Target, a bacterial response regulatory domain-containing protein: MKVLLIDDDKAVNFFNQHVVIKHNSFEHIKTVQSGQEGLTFLSKVELGEATKPDLIFLDINMPAMNGWEFLDEYEKMCPDFRKDIKVIILSSSSNPEHVNKTIQNYKVIDFINKPLSFDILDNVLKVYNNVLSTSTQNNPLV

Starting nanobody (VHH), numbered sequentially along its chain: EVQLVESGGGVVQPGGSLRLSCVASRIPVRLLSMAWYRQTPGNQRDWLATIFFSGITGYADSVKGRFTVSRDNAKNTVYLQMNSLRPEDTALYYCRDEFLEYWGQGTLVTVSS

Predicted starting complex, target first:
Amino acid sequence: MKVLLIDDDKAVNFFNQHVVIKHNSFEHIKTVQSGQEGLTFLSKVELGEATKPDLIFLDINMPAMNGWEFLDEYEKMCPDFRKDIKVIILSSSSNPEHVNKTIQNYKVIDFINKPLSFDILDNVLKVYNNVLSTSTQNNPLV
Amino acid sequence: EVQLVESGGGVVQPGGSLRLSCVASRIPVRLLSMAWYRQTPGNQRDWLATIFFSGITGYADSVKGRFTVSRDNAKNTVYLQMNSLRPEDTALYYCRDEFLEYWGQGTLVTVSS
Repeated sequence: MKVLLIDDDKAVNFFNQHVVIKHNSFEHIKTVQSGQEGLTFLSKVELGEATKPDLIFLDINMPAMNGWEFLDEYEKMCPDFRKDIKVIILSSSSNPEHVNKTIQNYKVIDFINKPLSFDILDNVLKVYNNVLSTSTQNNPLV
Repeated sequence: EVQLVESGGGVVQPGGSLRLSCVASRIPVRLLSMAWYRQTPGNQRDWLATIFFSGITGYADSVKGRFTVSRDNAKNTVYLQMNSLRPEDTALYYCRDEFLEYWGQGTLVTVSS
């Protein structure tokens, strides 16, 4: 599973990147330190100039372009490009107003407290694999 | 296919309580991000509450403090506990898997004297 990390905090990014790499079931493809850098990278992916992520971990509280402003611009990109990319919000706190605003306005698959951990990545992997198993292949579950 | 089956709807007096259940098949609810919506005739479905697979929850302002979303992994069920019910809570209630975007069939809640 190919991963893009978007967070303005260099120390958080360094730690989360290390966790993704050490987990060994994920491919870290890019870490960026701003929403604008994230959009620039995804524009290159859309042009075929960079590897497409399966999963974006997105911080909300970023200077210049916060996570909601990033999502506003991201959702202007082609729906066919976005349909296979999943977004998970990383936050330092579970502010109810932030959770509610995000759910009401944007398509994200989860809201998780940072930093990342192996347990968090294991759960994400299980969710992603189960979704692929139930939607794209036969379902011999029993 | 993941199937979602709601139950627990019925007729209740104002100020009463009701617990809705959403049973999931083929996937453990611990791995799902599940939401409750409601709909009255001629209107869009309104978001009420979400429980993410992380365990974080969110609520619409119209139900905050009265409704609680929870899950029981052993029973593979997500619940909506509804307290202090009002006539305006009368609606068809749906659970939804936010990732697969599957809807249940709905369960009717009527709040009337």

All structures and binding outcomes here are computed, not measured in experiments.

## Mutant 1

The mutation p.Phe52Lys puts a positive charge in CDR2 of the starting design, the first baseline, which has no reliable pose from which to read contacts. The result is a predicted loss. The mutant also lacks a credible placement, so contacts cannot explain the difference.

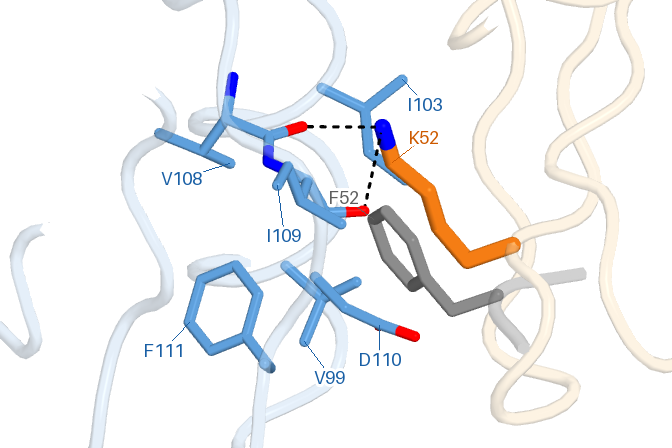
The p.Phe52Lys site near target Ile103, Ile109 and Phe111, with the old side chain gray, the new one orange and target residues blue. These views use one predicted model apiece and draw its polar contacts as dashes; the description keeps to bonds found in a majority of the models.

## Mutant 2

At the same position, p.Phe52Arg replaces the ring with a longer positive side chain. This too is a predicted loss, with the pose still uncertain. Taken with the lysine, it suggests that a cation is a poor substitute for this hydrophobic residue.

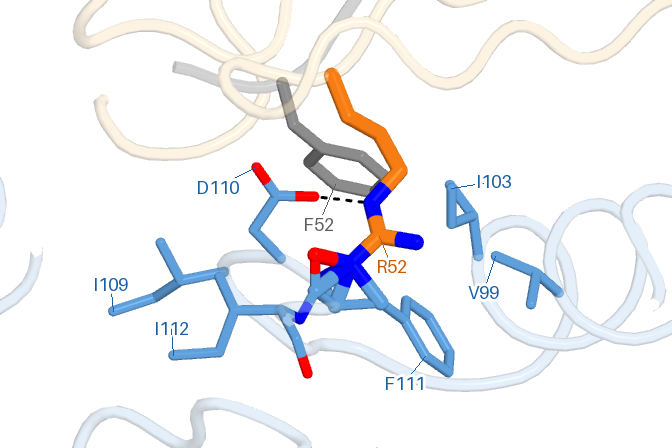
The p.Phe52Arg site with target Ile103, Asp110 and Phe111.

## Mutant 3

The combination p.Arg30Leu + p.Ser54Thr + p.Phe99Arg changes each CDR, at residues with no established contacts. A predicted loss follows. The binding mode remains unresolved, and no single mutation can be blamed.

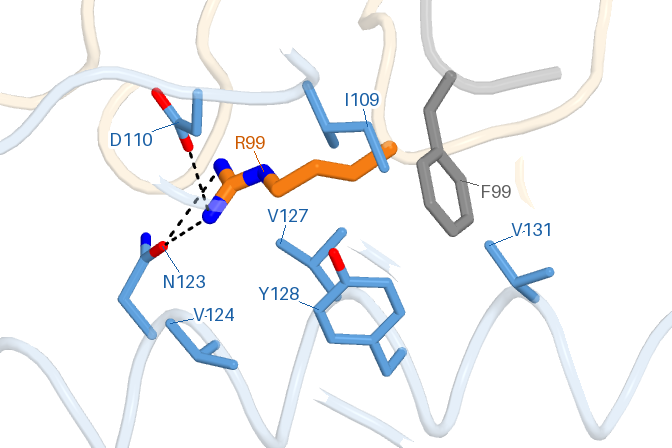
The p.Phe99Arg site with target Ile109, Val127 and Val131.

## Mutant 4

In p.Ser54Lys + p.Gly58Asp + p.Tyr59Thr, CDR2 acquires opposite charges and gives up an aromatic ring, again where the partners are unknown. The mutant registers a predicted loss. No trustworthy pose emerges to explain it, and the starting design remains the baseline.

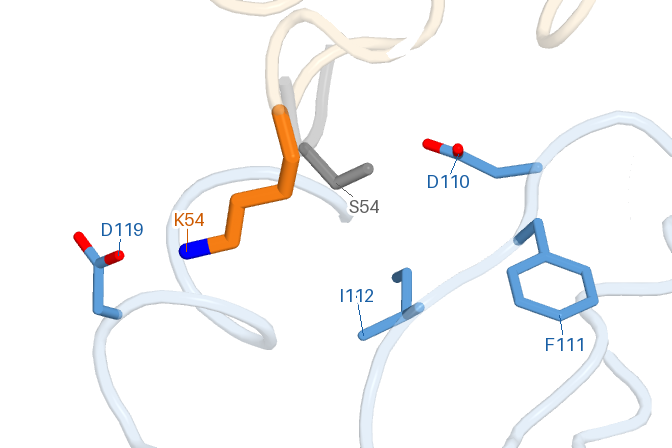
The p.Ser54Lys site with target Asp110, Phe111 and Asp119.

## Mutant 5

With p.Phe52Glu + p.Phe53Ser + p.Ile56Leu, both CDR2 phenylalanines become polar and an isoleucine changes shape, all without known contacts. The outcome is a predicted loss, and docking stays uncertain. Removing so much nonpolar surface may leave the loop little to bury.

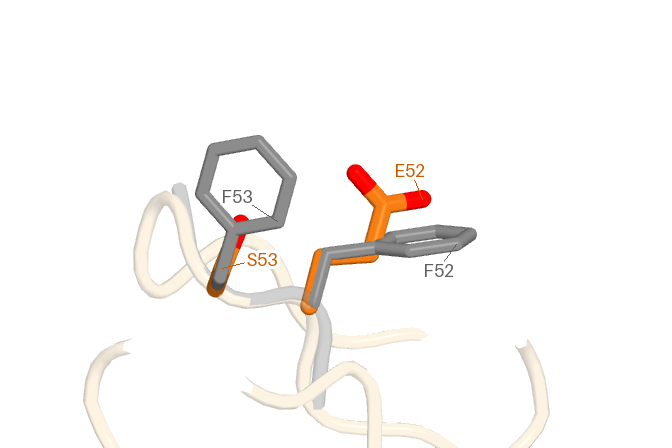
The p.Phe52Glu + p.Phe53Ser sites, with the old binder laid onto the new pose and no target residue near enough to draw.

## Mutant 6

The mutation p.Phe99Ile exchanges a CDR3 ring, whose partners are undefined, for a smaller branched side chain. It brings a large predicted gain and becomes the baseline. The nanobody now adopts a confident pose, with Ile99 against target Ile109, Val131 and Leu132. Isoleucine probably fits this hydrophobic patch between a loop and a helix better than the broad ring does.

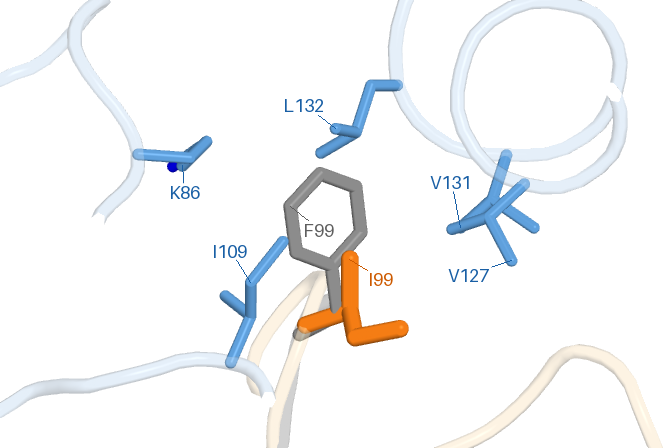
The p.Phe99Ile site with target Ile109, Val131 and Leu132.

## Mutant 7

Next door in CDR3, p.Leu100Arg replaces a leucine that rests on target Val131. The result is a predicted loss, so Leu100 stays. Arg100 hydrogen-bonds to the backbone of target Val127, but Val131 loses its packing with binder positions 27, 32 and 100. In this setting, the new bond and the relief of a like-charge approach between binder Arg30 and target Lys126 apparently do not repay the lost nonpolar contact.

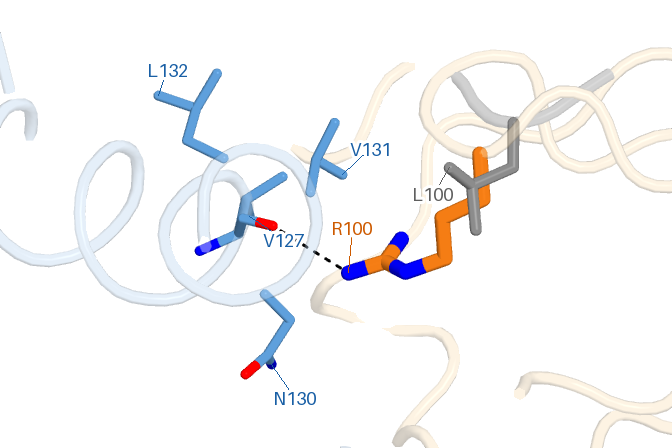
The p.Leu100Arg site with target Val127, Asn130 and Val131.

## Mutant 8

The set p.Ile27Leu + p.Phe52Leu + p.Gly58Ala spans CDR1 and CDR2. Ile27 touches target Val131, Phe52 lies across target Ile103 and Val108 to Phe111, and Gly58 grazes target Val99, Asn100 and Ile103. A large predicted loss results, and the pose is no longer reliable. Shrinking the extensively packed Phe52 is a plausible cause, though it is not tested alone.

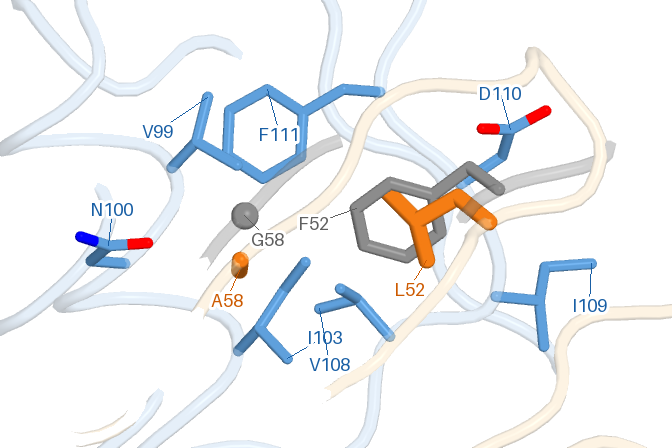
The p.Phe52Leu + p.Gly58Ala sites with target Val99, Ile103, Val108 and Phe111.

## Mutant 9

In p.Pro28Ile + p.Phe53Pro + p.Ile56Thr, the CDR1 proline has no consistent partner. In CDR2, Phe53 contacts target Ile109, Asp110, Val124 and Val127, and Ile56 contacts target Val99 and Phe111. Together the mutations give a large predicted gain, and all pass into the baseline.

Thr56 keeps the isoleucine's packing and adds a hydrogen bond to the Phe111 backbone, Pro53 sits on Asp110 and Val127, and Ile28 just reaches target Asn130. Elsewhere, binder Leu100 picks up target Thr134, while binder Ile27 and Leu32 stop packing on target Val131 and binder Ser33 loses its bond to the Ile109 backbone. Threonine's hydroxyl may suit the exposed strand edge, and proline may stiffen CDR2, but their contributions cannot be separated.

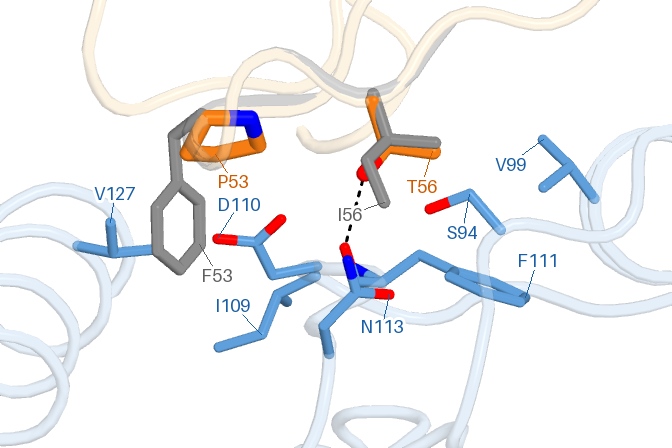
The p.Phe53Pro + p.Ile56Thr sites with target Val99, Asp110, Phe111 and Val127.

## Mutant 10

The combination p.Leu32Ser + p.Thr57Ile + p.Leu100Arg alters each CDR. Leu32 only brushes target Asn130 and Val131, Thr57 brushes target Val99, and Leu100 packs against target Thr134 and Ser135. This is a predicted gain, and the mutant becomes the baseline.

Ser32 hydrogen-bonds to Asn130, while Ile57 stays marginal. Arg100 bonds to Thr134, on which it also packs, and to both the side chain and backbone of Asn130. The binder's Leu31 backbone also bonds to Asn130, and its Ile99 reaches target Lys107. Polar partners around Asn130 may account for the gain. Unlike in mutant 7, arginine here replaces a leucine facing polar residues.

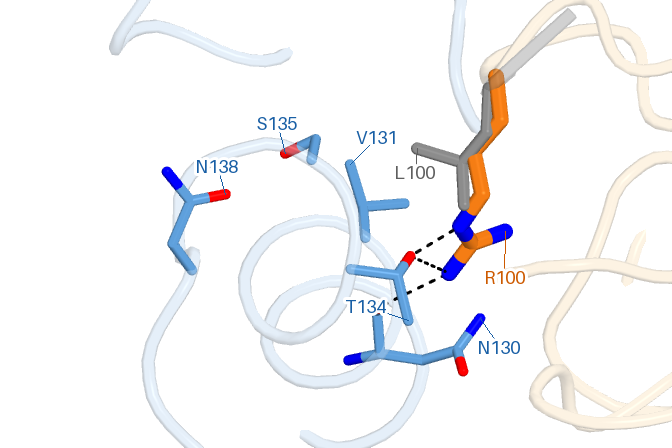
The p.Leu100Arg site with target Asn130, Thr134 and Ser135.

## Mutant 11

The reversion p.Arg100Leu removes the side chain that bonds to target Asn130 and Thr134. The prediction is essentially unchanged, and the baseline keeps arginine. Leu100 still packs on Thr134, and binder Arg30 gains a hydrogen bond to target Asn123. Arginine's bonds thus seem to add little overall, which points to Ser32, Ile57 or both as the source of the preceding gain.

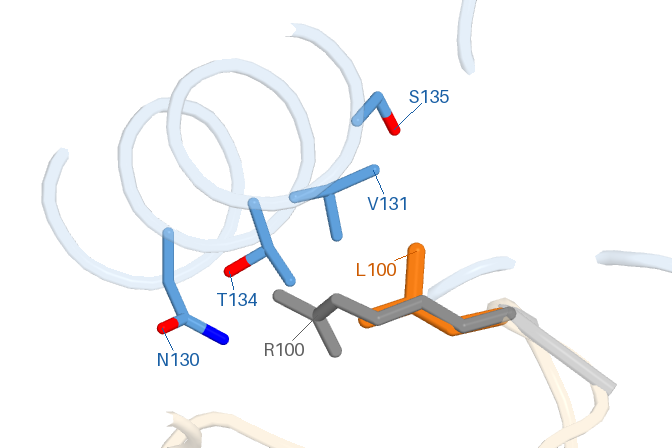
The p.Arg100Leu site with target Asn130, Val131 and Thr134.

## Mutant 12

The set p.Leu31Met + p.Thr50Gln + p.Phe52Met introduces flexible side chains. In CDR1, Leu31 lies against target Lys126, Val127 and Asn130. In CDR2, Thr50 meets target Ile103, and Phe52 covers target Ile103, Val108, Asp110 and Phe111. The mutant shows a predicted loss.

Met31 and Gln50 preserve their predecessors' contacts, whereas Met52 trades Phe111 for target Ile109. Binder Ser32 loses its bond to Asn130, and framework Trp47 leaves target Asn100. New contacts from binder Ile28 and Arg100 apparently do not compensate. The missing ring at 52 may matter, although the other mutations could share the cost.

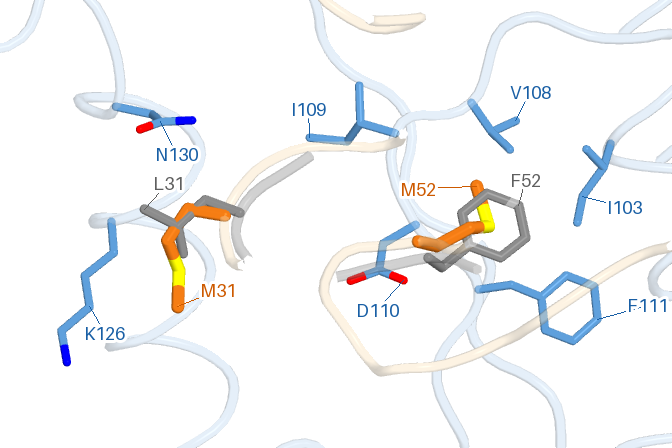
The p.Phe52Met + p.Leu31Met sites with target Ile103, Phe111, Lys126 and Asn130.

## Mutant 13

With p.Leu31Val + p.Ser54Lys + p.Thr56Val, the residue against target Lys126, Val127 and Asn130 is shortened, and CDR2 loses hydroxyls. Ser54 hydrogen-bonds to target Asp110 and the Phe111 backbone, and Thr56 bonds to that same backbone. The predicted loss is large, and no dependable pose remains. Valine cannot replace threonine's hydroxyl, and lysine may be too long for the serine site despite the nearby aspartate.

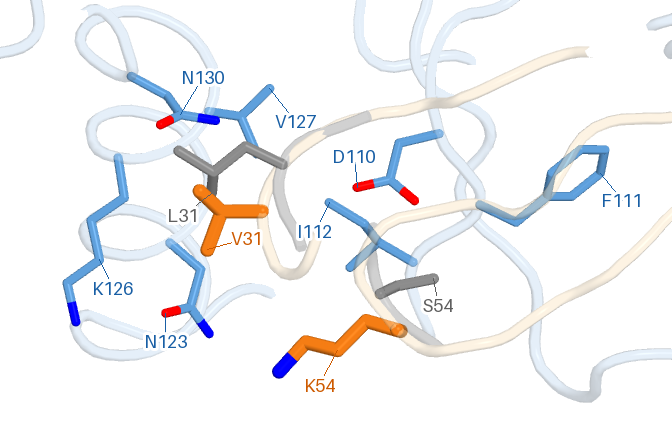
The p.Leu31Val + p.Ser54Lys sites with target Asp110, Phe111, Val127 and Asn130.

## Mutant 14

In p.Leu31Glu + p.Ser54Asp + p.Ile99Thr, acids replace the leucine on target Val127 and the serine bonded to target Asp110. Threonine replaces the isoleucine on target Lys107, Ile109 and Val131. Here a large predicted loss comes with an uncertain pose. Asp54 could repel Asp110, and the other mutations put polar groups on hydrophobic surface, so any of them might contribute.

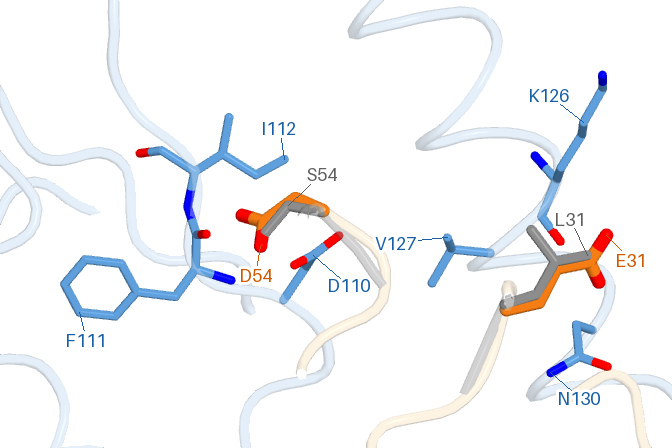
The p.Ser54Asp + p.Leu31Glu sites, laid onto the baseline pose, with target Asp110, Lys126 and Val127.

## Mutant 15

The combination p.Thr50Ser + p.Pro53Asp + p.Arg100Lys changes the threonine on target Ile103, the proline on target Asp110 and Val127, and the arginine bonded to target Asn130 and Thr134. It produces a large predicted loss.

Ser50 hardly reaches Ile103. Asp53 keeps Val127 and bonds to target Asn123, but brings its negative charge close to Asp110. Lys100 packs on target Val131 without arginine's bonds, and the binder's Ser32 bond to Asn130 and Trp47 contact with target Asn100 disappear. Since leucine at 100 is tolerated without those bonds, charge repulsion and weaker Ile103 packing are likelier explanations.

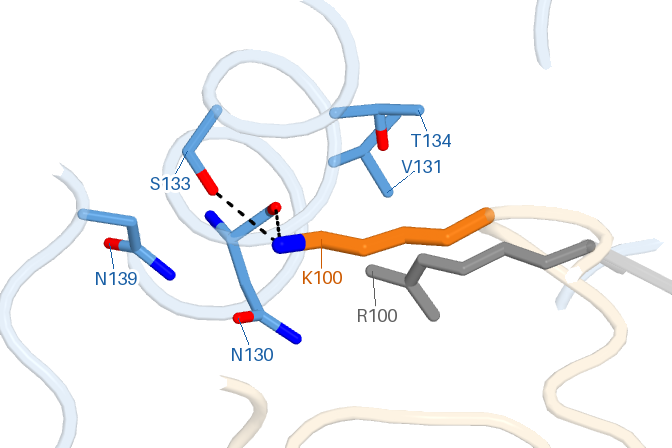
The p.Arg100Lys site with target Asn130, Val131 and Thr134.

## Mutant 16

The set p.Ser32Asp + p.Thr56Lys + p.Ile99Val replaces the serine bonded to target Asn130, the threonine bonded to the target Phe111 backbone, and the isoleucine on target Lys107, Ile109 and Val131. The outcome is a large predicted loss.

Asp32 makes only glancing contacts, and Val99 retains just Ile109. Lys56 still packs on target Val99 and Phe111 but bonds to target Asn113 instead. CDR1 appears to shift, as binder Val29 and Arg30 take over packing from Leu31, which also loses its backbone bond to Asn130. Several anchors weaken together, which probably explains the size of the loss.

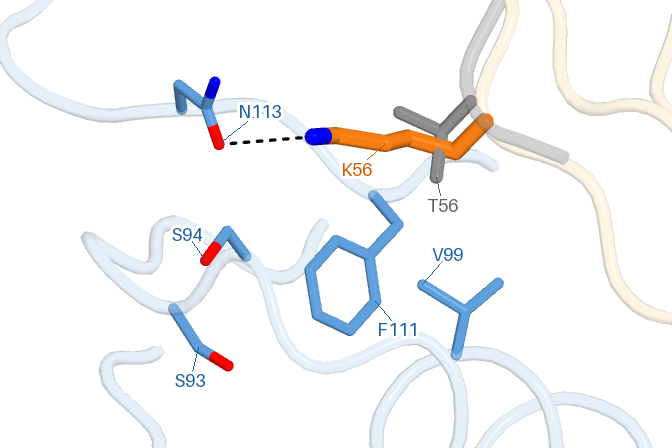
The p.Thr56Lys site with target Val99, Phe111 and Asn113.

## The best design and the target's preferences

Mutant 10 is the overall best, with a confidently modelled interface and a large predicted gain over the start. It carries p.Pro28Ile + p.Leu32Ser + p.Phe53Pro + p.Ile56Thr + p.Thr57Ile + p.Phe99Ile + p.Leu100Arg.

Its sequence: EVQLVESGGGVVQPGGSLRLSCVASRIIVRLSSMAWYRQTPGNQRDWLATIFPSGTIGYADSVKGRFTVSRDNAKNTVYLQMNSLRPEDTALYYCRDEIREYWGQGTLVTVSS

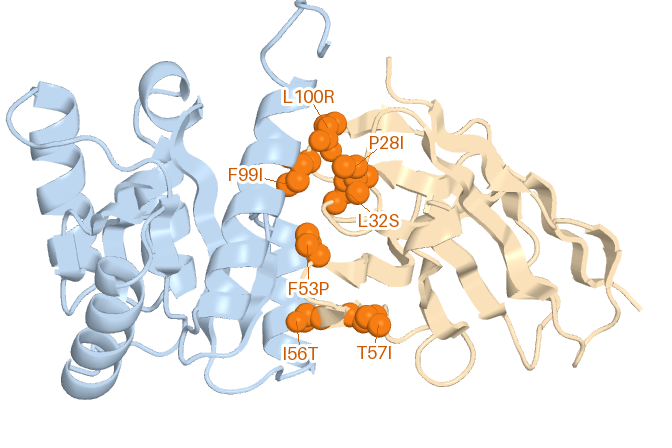
The final complex, with the target pale blue, the binder pale orange and side chains that differ from the start as orange spheres.

The predictions favor hydrophobic anchors flanked by small hydrogen-bonding residues. The clearest case is isoleucine at binder position 99, against target Ile109 and Val131. In CDR2, they favor an aromatic at 52 over target Ile103, Val108 and Phe111, with Thr50 and compact Pro53 alongside, and hydroxyls at 54 and 56 for the target strand at Asp110 and Phe111. In CDR1, Leu31 and Ser32 suit the target helix around Val127 and Asn130. Most of these preferences are inferred from combined mutations.

Binder Trp47 and Tyr59 also engage target Asn100, and binder Glu101 forms a salt bridge with target Lys107. Position 100 accepts arginine or leucine in the final setting. The predictions disfavor acids near target Asp110, lysine in place of the CDR2 hydroxyls, and smaller or polar substitutes at binder positions 31, 52 and 99.